Mutations in a minibinder against an Empedobacter hydrolase

The target was an SGNH/GDSL hydrolase family protein from Empedobacter.

Target sequence: MPLWNEITDLKIGIDASANFINQPIVYKKKIVVYGSSIVQGASASRPGMNYPSILTRKTGYEFINLDLSGSAKIEIELAEMIKDIQGVDLFILDCVPNSSPEEIKSRTIPFVKLLRKYHPKTPILMVESLIRPMSKFDLTAHEDMTRQNQTYRTQYDTLIKEGVKDLYLLKGDNLIGSDNEGSTDGIHPNDLGFSRLSEAIEKKVNEILSKK

Starting binder sequence: MEIDLPTDMSPEQARVMFFRIAMAFRDEIRNNGLRLWLYMKFKDGDVAILTAEREDGVIQIRERLRRN

Computed backbone of the complex, before any changes:
């Protein structure tokens, strides 16, 4: 770690959440999401359009959502944090958009194996970066996305060949549709795009959880 | 309420500490509207702010980086 990232001031505090709405809810399942800022709804027209929020309303599942902006690079320290959460019915690893192919290649298998060590039977869903309806001439971004997803898929394939059980992959193709209506700027999902993403995630989650 | 903490831990150690505290208070966050926050200022002037709270029906643990 670079020494120039040293902490010079550190504070912790508590207060009352301004975002809290008192709605007593009994949750059916517990899902932990480790994800990038893309899935958090940054480009939506209103709050609550990220798929954890959409799905908690539809399914009654509890989501614990880790939105670690810029820091979602498959760091083993994050696996060390989330491995200790008890009663998890599904881990969703939606961490590709911020990760280089080199980081994906070196970090994915240790991350997954650490979770599997502490959660021998809990399903793990690996989610590829969504394929954005980018302008036709942004070849660098397209190539980067392709390399990221291909590298992630290779790590998934390797884990399967090594006998890791209860491991699933959701490919990034068409997660927000193929008609270019799921994004206004060609990069970030709009409200329709987030709705389509949440439907794809819901379908996969239901397939996985029905096998239990 | 807030507490100044020693600065001799790494940023990753601080994130782990914050997450573990948040999970220890998960029921208060979920049921009673407790919000936890962590403020980290770095030598280069950047600031990271972490929060843990119930938002939009979800236990949200967020990190926002502000560049100096």
């Amino acid at each position: 770690m670079p020494l120039w990232n040293e902490i010079t001031d550190l504070k912790i505090g508590i207060d009352a959440s301004a975002n809290f709405i008192n709605q007593p809810i009994v949750y059916k399942k517990k899902i932990v999401v480790y994800g990038s800022s893309i899935v958090q709804g940054a480009s939506a027209s209103r709050p609550g359009m990220n798929y954890p929020s959409i799905l908690t309303r539809k399914t009654g599942y509890e989501f614990i959502n880790l939105d670690l902006s810029g820091s979602a690079k498959i760091e083993i320290e994050l696996a060390e944090m989330i491995k200790d959460i008890q009663g998890v019915d599904l881990f969703i690893l939606d961490c590709v958009p911020n990760s280089s192919p080199e980081e994906i290649k070196s970090r994915t298998i240790p991350f997954v194996k650490l979770l599997r060590k502490y959660h021998p039977k809990t399903p793990i869903l690996m989610v590829e970066s969504l394929i954005r309806p980018m302008s036709k001439f942004d070849l660098t971004a397209h190539e980067d996305m392709t390399r990221q997803n291909q590298t992630y898929r290779t790590q998934y394939d390797t884990l399967i060949k090594e006998g890791v059980k209860d491991l699933y992959l959701l490919k990034g193709d068409n997660l927000i549709g193929s008609d270019n209506e799921g994004s206004t700027d060609g990069i970030h999902p709009n409200d329709l795009g987030f709705s389509r993403l949440s439907e794809a995630i819901e379908k996969k989650v239901n397939e996985i959880l029905s096998k239990k | 309420m807030e507490i100044d903490l020693p600065t001799d831990m790494s940023p990753e150690q601080a994130r782990v500490m914050f997450f573990r505290i948040a999970m220890a208070f998960r029921d208060e966050i979920r049921n009673n509207g407790l919000r936890l926050w962590l403020y980290m200022k770095f030598k280069d002037g950047d600031v990271a702010i972490l929060t843990a709270e119930r938002e939009d029906g979800v236990i949200q643990i967020r990190e926002r980086l502000r560049r100096n």

Every structure and change in binding described here was computed, not measured.

1. The first step was D4→S/R35→F. In the binder's first strand, D4 lay against target K11, near the like-charged D9. In its second, R35 touched target S17 and formed a salt bridge with D15. The pair was predicted to neither help nor hurt binding, so the start remained the best design so far. S4 only grazed the target, while F35 kept the packing and backbone hydrogen bond with target D15. Relief of repulsion may have offset the lost salt bridge, or neither may have mattered much.

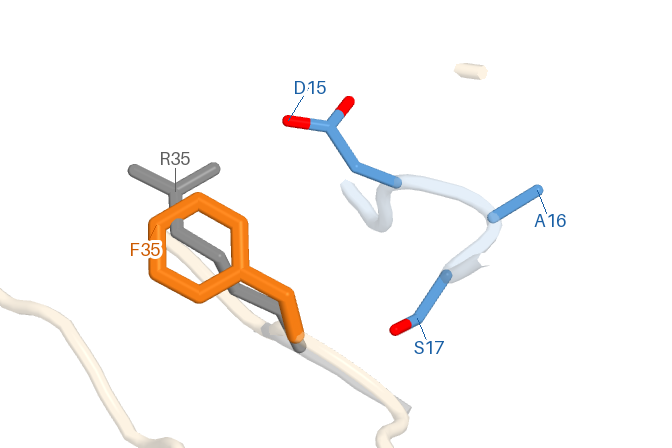
R35→F beside target D15, A16 and S17, with the old side chain gray, the new one orange and target residues blue. Here and below, any dashes link polar atoms that lie close in one sampled model; some don't hold up in repeat predictions, and the text doesn't count them.

2. L38→W enlarged a second-strand residue that rested on target L10 and I12. It appeared inconsequential for predicted binding and was not kept. Tryptophan met the same partners, suggesting that leucine already covered this nonpolar patch adequately.

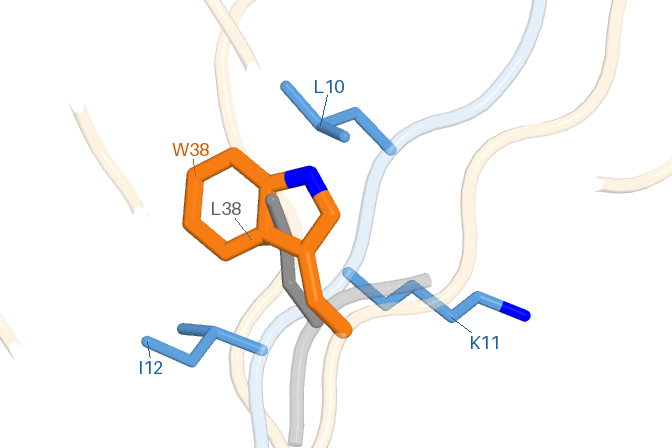
L38→W with target L10, K11 and I12.

3. R54→Y replaced a third-strand arginine that leaned on target F20. The model classed it as affinity-enhancing, and it was carried forward. Tyrosine still touched F20, but also packed against target Q23 and hydrogen-bonded to Y27. A ring tipped with a hydroxyl probably suited this partly aromatic, partly polar loop.

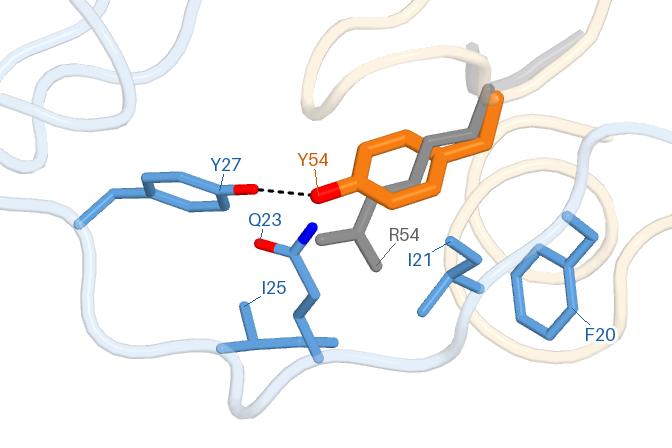
R54→Y among target F20, Q23 and Y27.

4. R30→Y changed a residue in the binder's helix that hydrogen-bonded to target Y27 and the backbone of Q23. With it in place, the binder was expected to bind far worse than the best design so far, and arginine stayed. Tyrosine packed against target Y27 and E62 and hydrogen-bonded to E62, but the Q23 bond was gone. The long, flexible arginine may have been better able to reach that backbone.

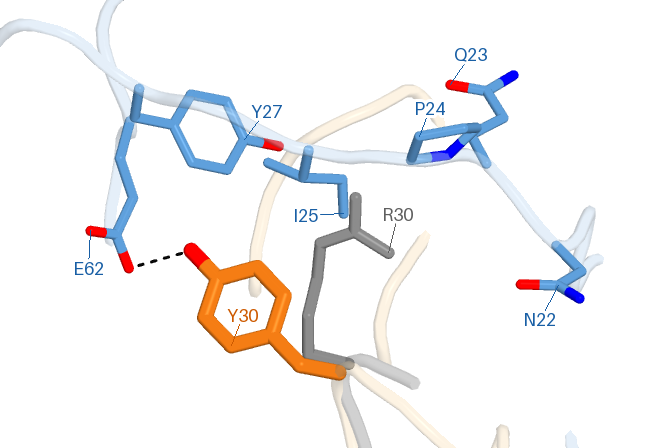
R30→Y near target Q23, Y27 and E62.

5. L38→I returned to the leucine lying on target L10 and I12. Evaluation showed no real gain or loss in predicted binding, so leucine remained. Isoleucine preserved both contacts, as tryptophan had, which suggested tolerance for quite different hydrophobic shapes.

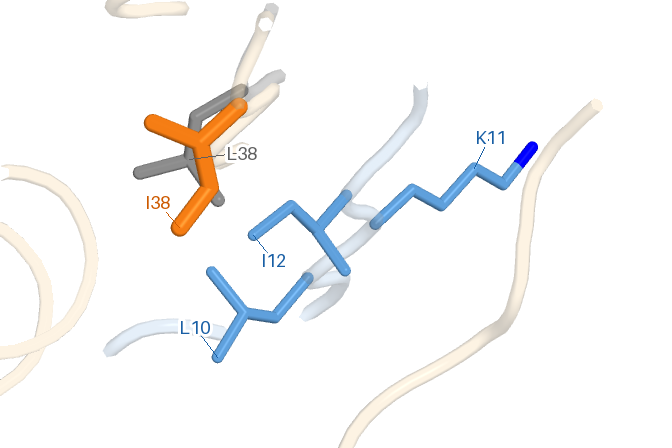
L38→I with target L10, K11 and I12.

6. I61→Q altered the fourth strand, where isoleucine touched target L66 and made backbone hydrogen bonds with N65 and D67. It appeared detrimental in the model and was dropped. Glutamine retained only the bond to N65. Its polar amide was probably a poor partner for the target's leucine.

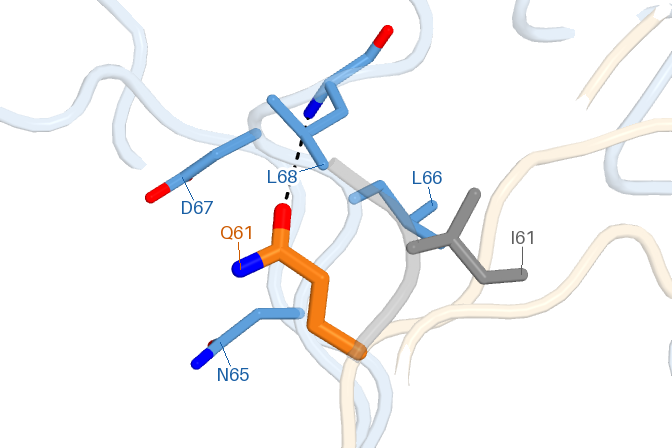
I61→Q alongside target N65, L66, D67 and L68.

7. Next came F19→V/K43→L. In the helix, F19 contacted target L66, M81 and I85. In a loop, K43 met target E6 through packing, a salt bridge and a backbone hydrogen bond. This mutant was computed to have higher affinity, and both mutations were kept. V19 sat against target L68 and M81, while L43 kept the backbone bond and touched target L3 and T8. Binder R15 and V16 also gained contacts with target S71 and E77, respectively. A smaller residue may have let the helix settle differently, but neither mutation was tested alone.

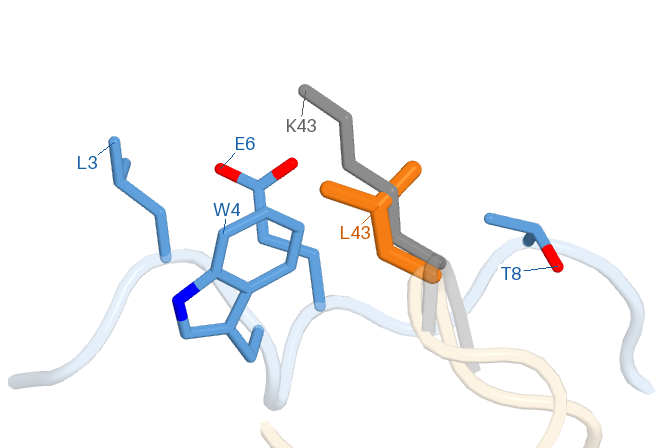
K43→L beside target L3, W4, E6 and T8.

8. M40→A/L43→K shortened a second-strand methionine that touched target L10 and restored lysine where leucine met target L3 and T8. The resulting binder was predicted to bind less well, and neither mutation was retained. A40 scarcely reached target D9 and L10, and K43 kept its hold on target E6 and T8 but not L3. Binder R20 also lost its salt bridge to target D84. Reduced nonpolar packing was a plausible cause, though each mutation's share was unknown.

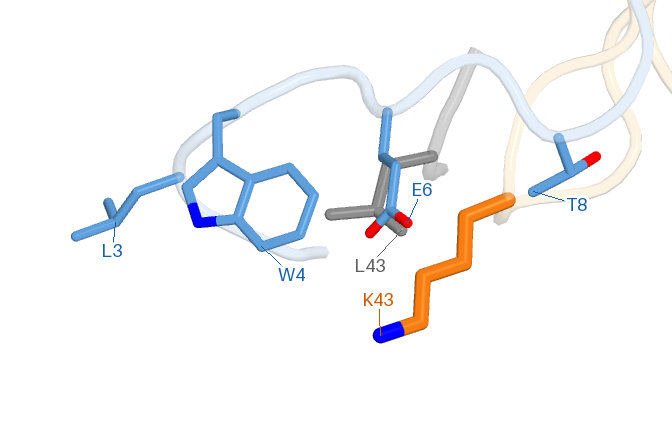
L43→K beside target L3, W4, E6 and T8.

9. R35→K exchanged one positive residue for another where arginine touched target S17 and bridged to D15. The exchange hurt predicted binding, so arginine stayed. Lysine kept the backbone bond and packing with D15, without the salt bridge or the S17 contact. Yet phenylalanine had lost those too in step 1, alongside another mutation and with no net penalty, so these contacts did not fully explain the result.

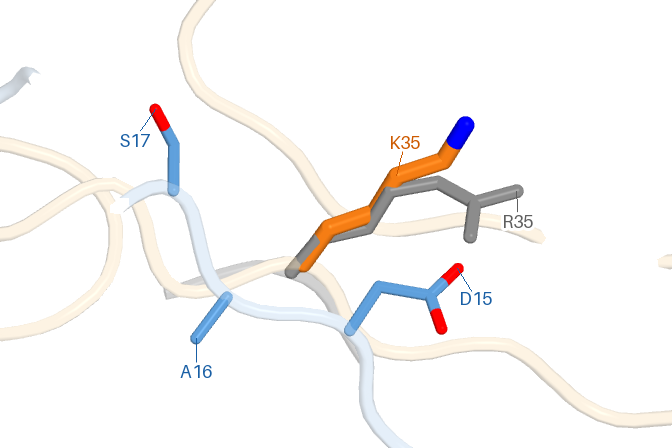
R35→K with target D15, A16 and S17.

10. V16→D put a charge on the helix where valine nestled against target E77, L78 and M81. It appeared highly detrimental to modelled binding and was discarded. Aspartate found no stable contact, and nearby binder residues R15 and R20 lost hydrogen bonds to the target. A carboxylate was probably costly to bury against nonpolar side chains, especially beside the target's acidic E77.

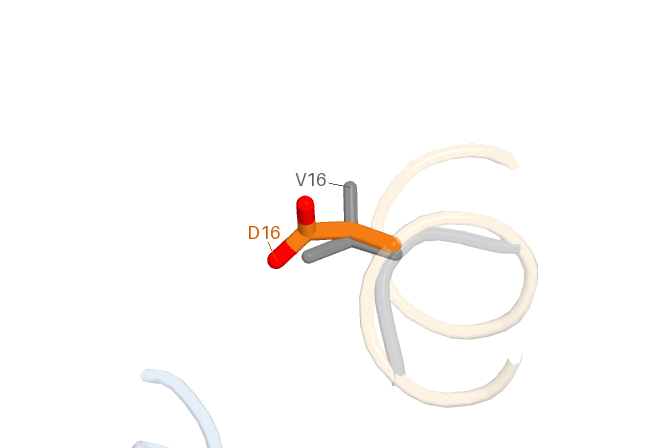
V16→D, with the old binder laid onto the new pose and no target residue near enough to draw.

11. E63→W replaced a fourth-strand glutamate that touched target L68 and hydrogen-bonded with D67, S69 and the backbone of G70. The prediction classed it as strongly affinity-reducing, and glutamate was retained. Tryptophan kept the D67 and L68 contacts and added packing and a hydrogen bond with target S71, but lost the bonds to S69 and G70. The bulky ring may have disrupted a close polar fit to this loop.

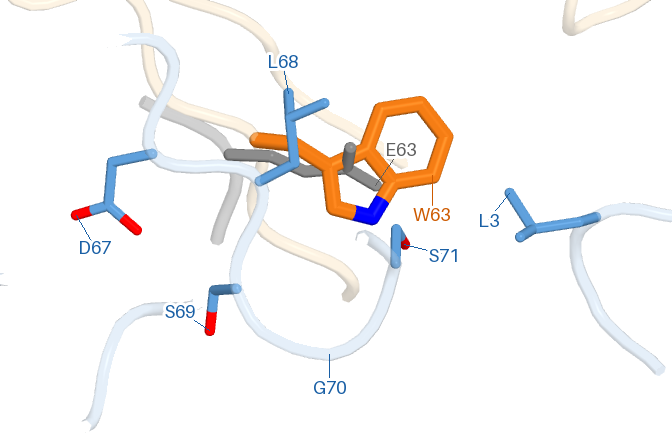
E63→W near target D67, L68, S69, G70 and S71.

12. E12→I changed a glutamate early in the helix that lay against target E77 and close to the similarly charged E75. With isoleucine there, the binder was expected to bind better, and this became the best design so far. The new side chain packed against target E75, E77 and L78. It likely removed repulsion while offering a nonpolar surface to L78.

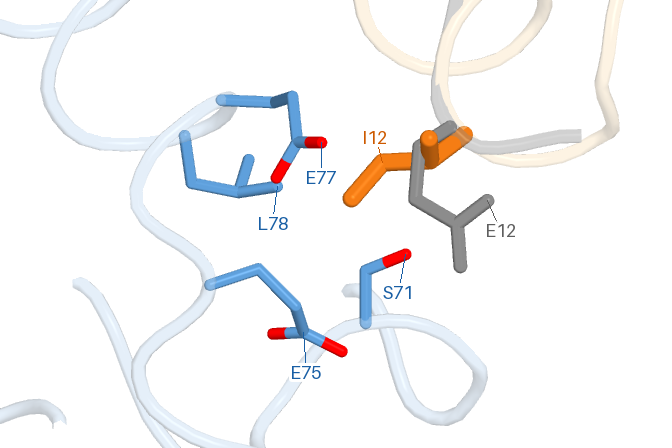
E12→I among target S71, E75, E77 and L78.

13. D4→P revisited the aspartate that touched target K11 near D9. It neither helped nor hurt computed binding and was set aside. Like serine earlier, proline only brushed target L10 and K11, suggesting that this side chain contributed little overall.

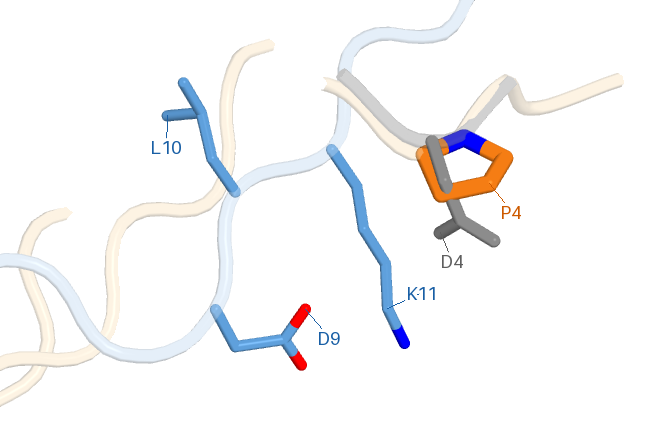
D4→P beside target D9, L10 and K11.

14. M1→G removed the side chain of the binder's first residue, whose backbone hydrogen-bonded to target I14. It appeared to make little difference to predicted binding, so methionine stayed. Glycine made the same bond, which presumably needed no particular side chain.

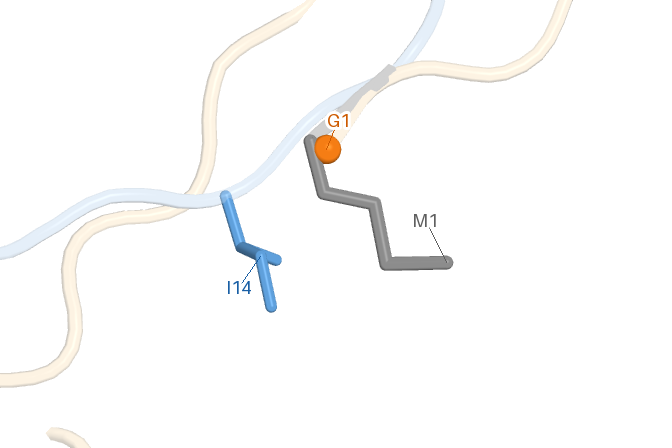
M1→G next to target I14.

15. R20→M replaced a helix arginine that formed a salt bridge with target D84, hydrogen-bonded to the backbone of E80 and touched M81, near the positive K83. Its computed affinity was much lower, and it was rejected. Methionine made only glancing contact with M81. The arginine's polar links had probably anchored the helix, outweighing any repulsion from K83.

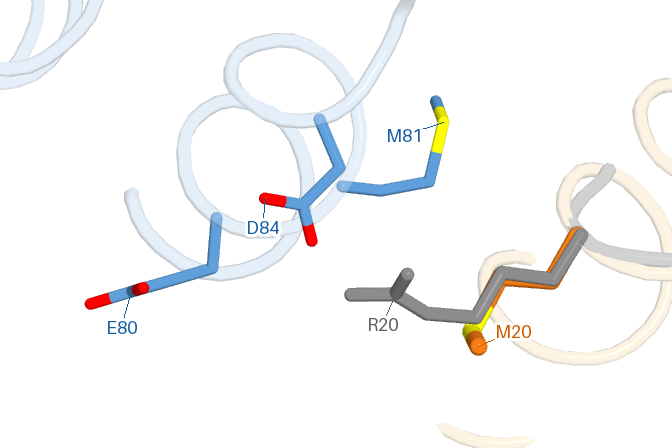
R20→M with target E80, M81 and D84.

16. L50→M/I61→Y combined mutations in the third and fourth strands. L50 had hardly reached target L68, while I61 rested on target L66. With both mutations in place, the binder was predicted to bind worse, so neither was adopted. M50 remained peripheral, and Y61 kept its backbone bonds while spreading over target I64, N65 and L66. Binder M23 shifted from target I64 to I85. The ring may have crowded its neighbors, but its effect could not be separated from that of M50.

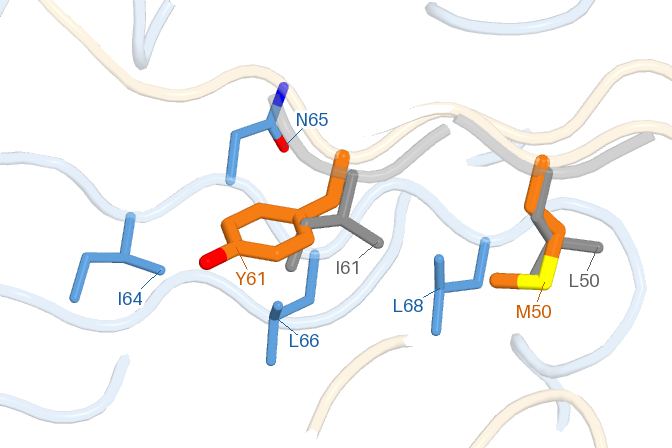
L50→M/I61→Y near target I64, N65, L66 and L68.

17. E2→Y replaced a first-strand glutamate that formed a salt bridge with target K11. Predicted binding came out about the same, and glutamate stayed. Tyrosine lay against K11 while binder D4 took over the salt bridge, which may have compensated.

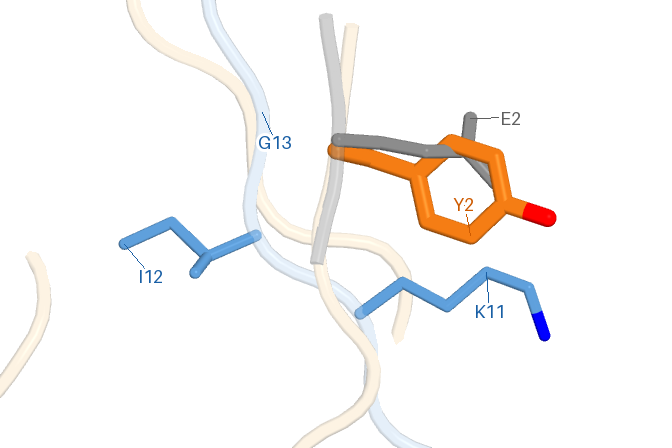
E2→Y beside target K11, I12 and G13.

The best design overall came from step 12. It carried E12→I/F19→V/K43→L/R54→Y, had a confidently modelled interface, and was predicted to bind far better than the start.

Final binder sequence: MEIDLPTDMSPIQARVMFVRIAMAFRDEIRNNGLRLWLYMKFLDGDVAILTAEYEDGVIQIRERLRRN

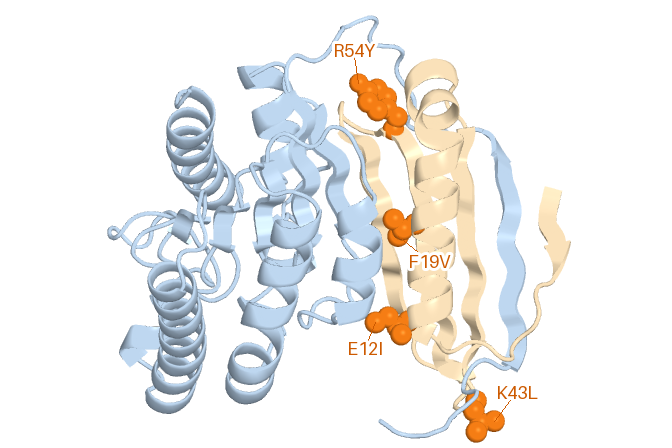
The whole final complex, with the target pale blue, the binder pale orange and the side chains of E12→I/F19→V/K43→L/R54→Y as orange spheres.

So what did this target want? The predictions favored a binder whose first two strands paired with the target backbone around T8 to D15, and whose fourth paired with target F63 to D67. On that framework, they favored isoleucine at binder position 61 against target L66, glutamate at 63 by the target's S69 and G70, and tyrosine at 54 with arginine at 30 near target Q23 and Y27. On the binder's helix, they favored nonpolar residues at 12 and 16 and an arginine at 20 reaching target D84. Valine at 19 and leucine at 43 were favored as a pair, and arginine was preferred to lysine at 35.

Binder positions 1, 2 and 4 tolerated the replacements tried, and 38 accepted other hydrophobic residues. The predictions argued most strongly against aspartate at 16 and against trading the polar contacts at 20, 30 or 63 for nonpolar or aromatic bulk, and less strongly against glutamine at 61.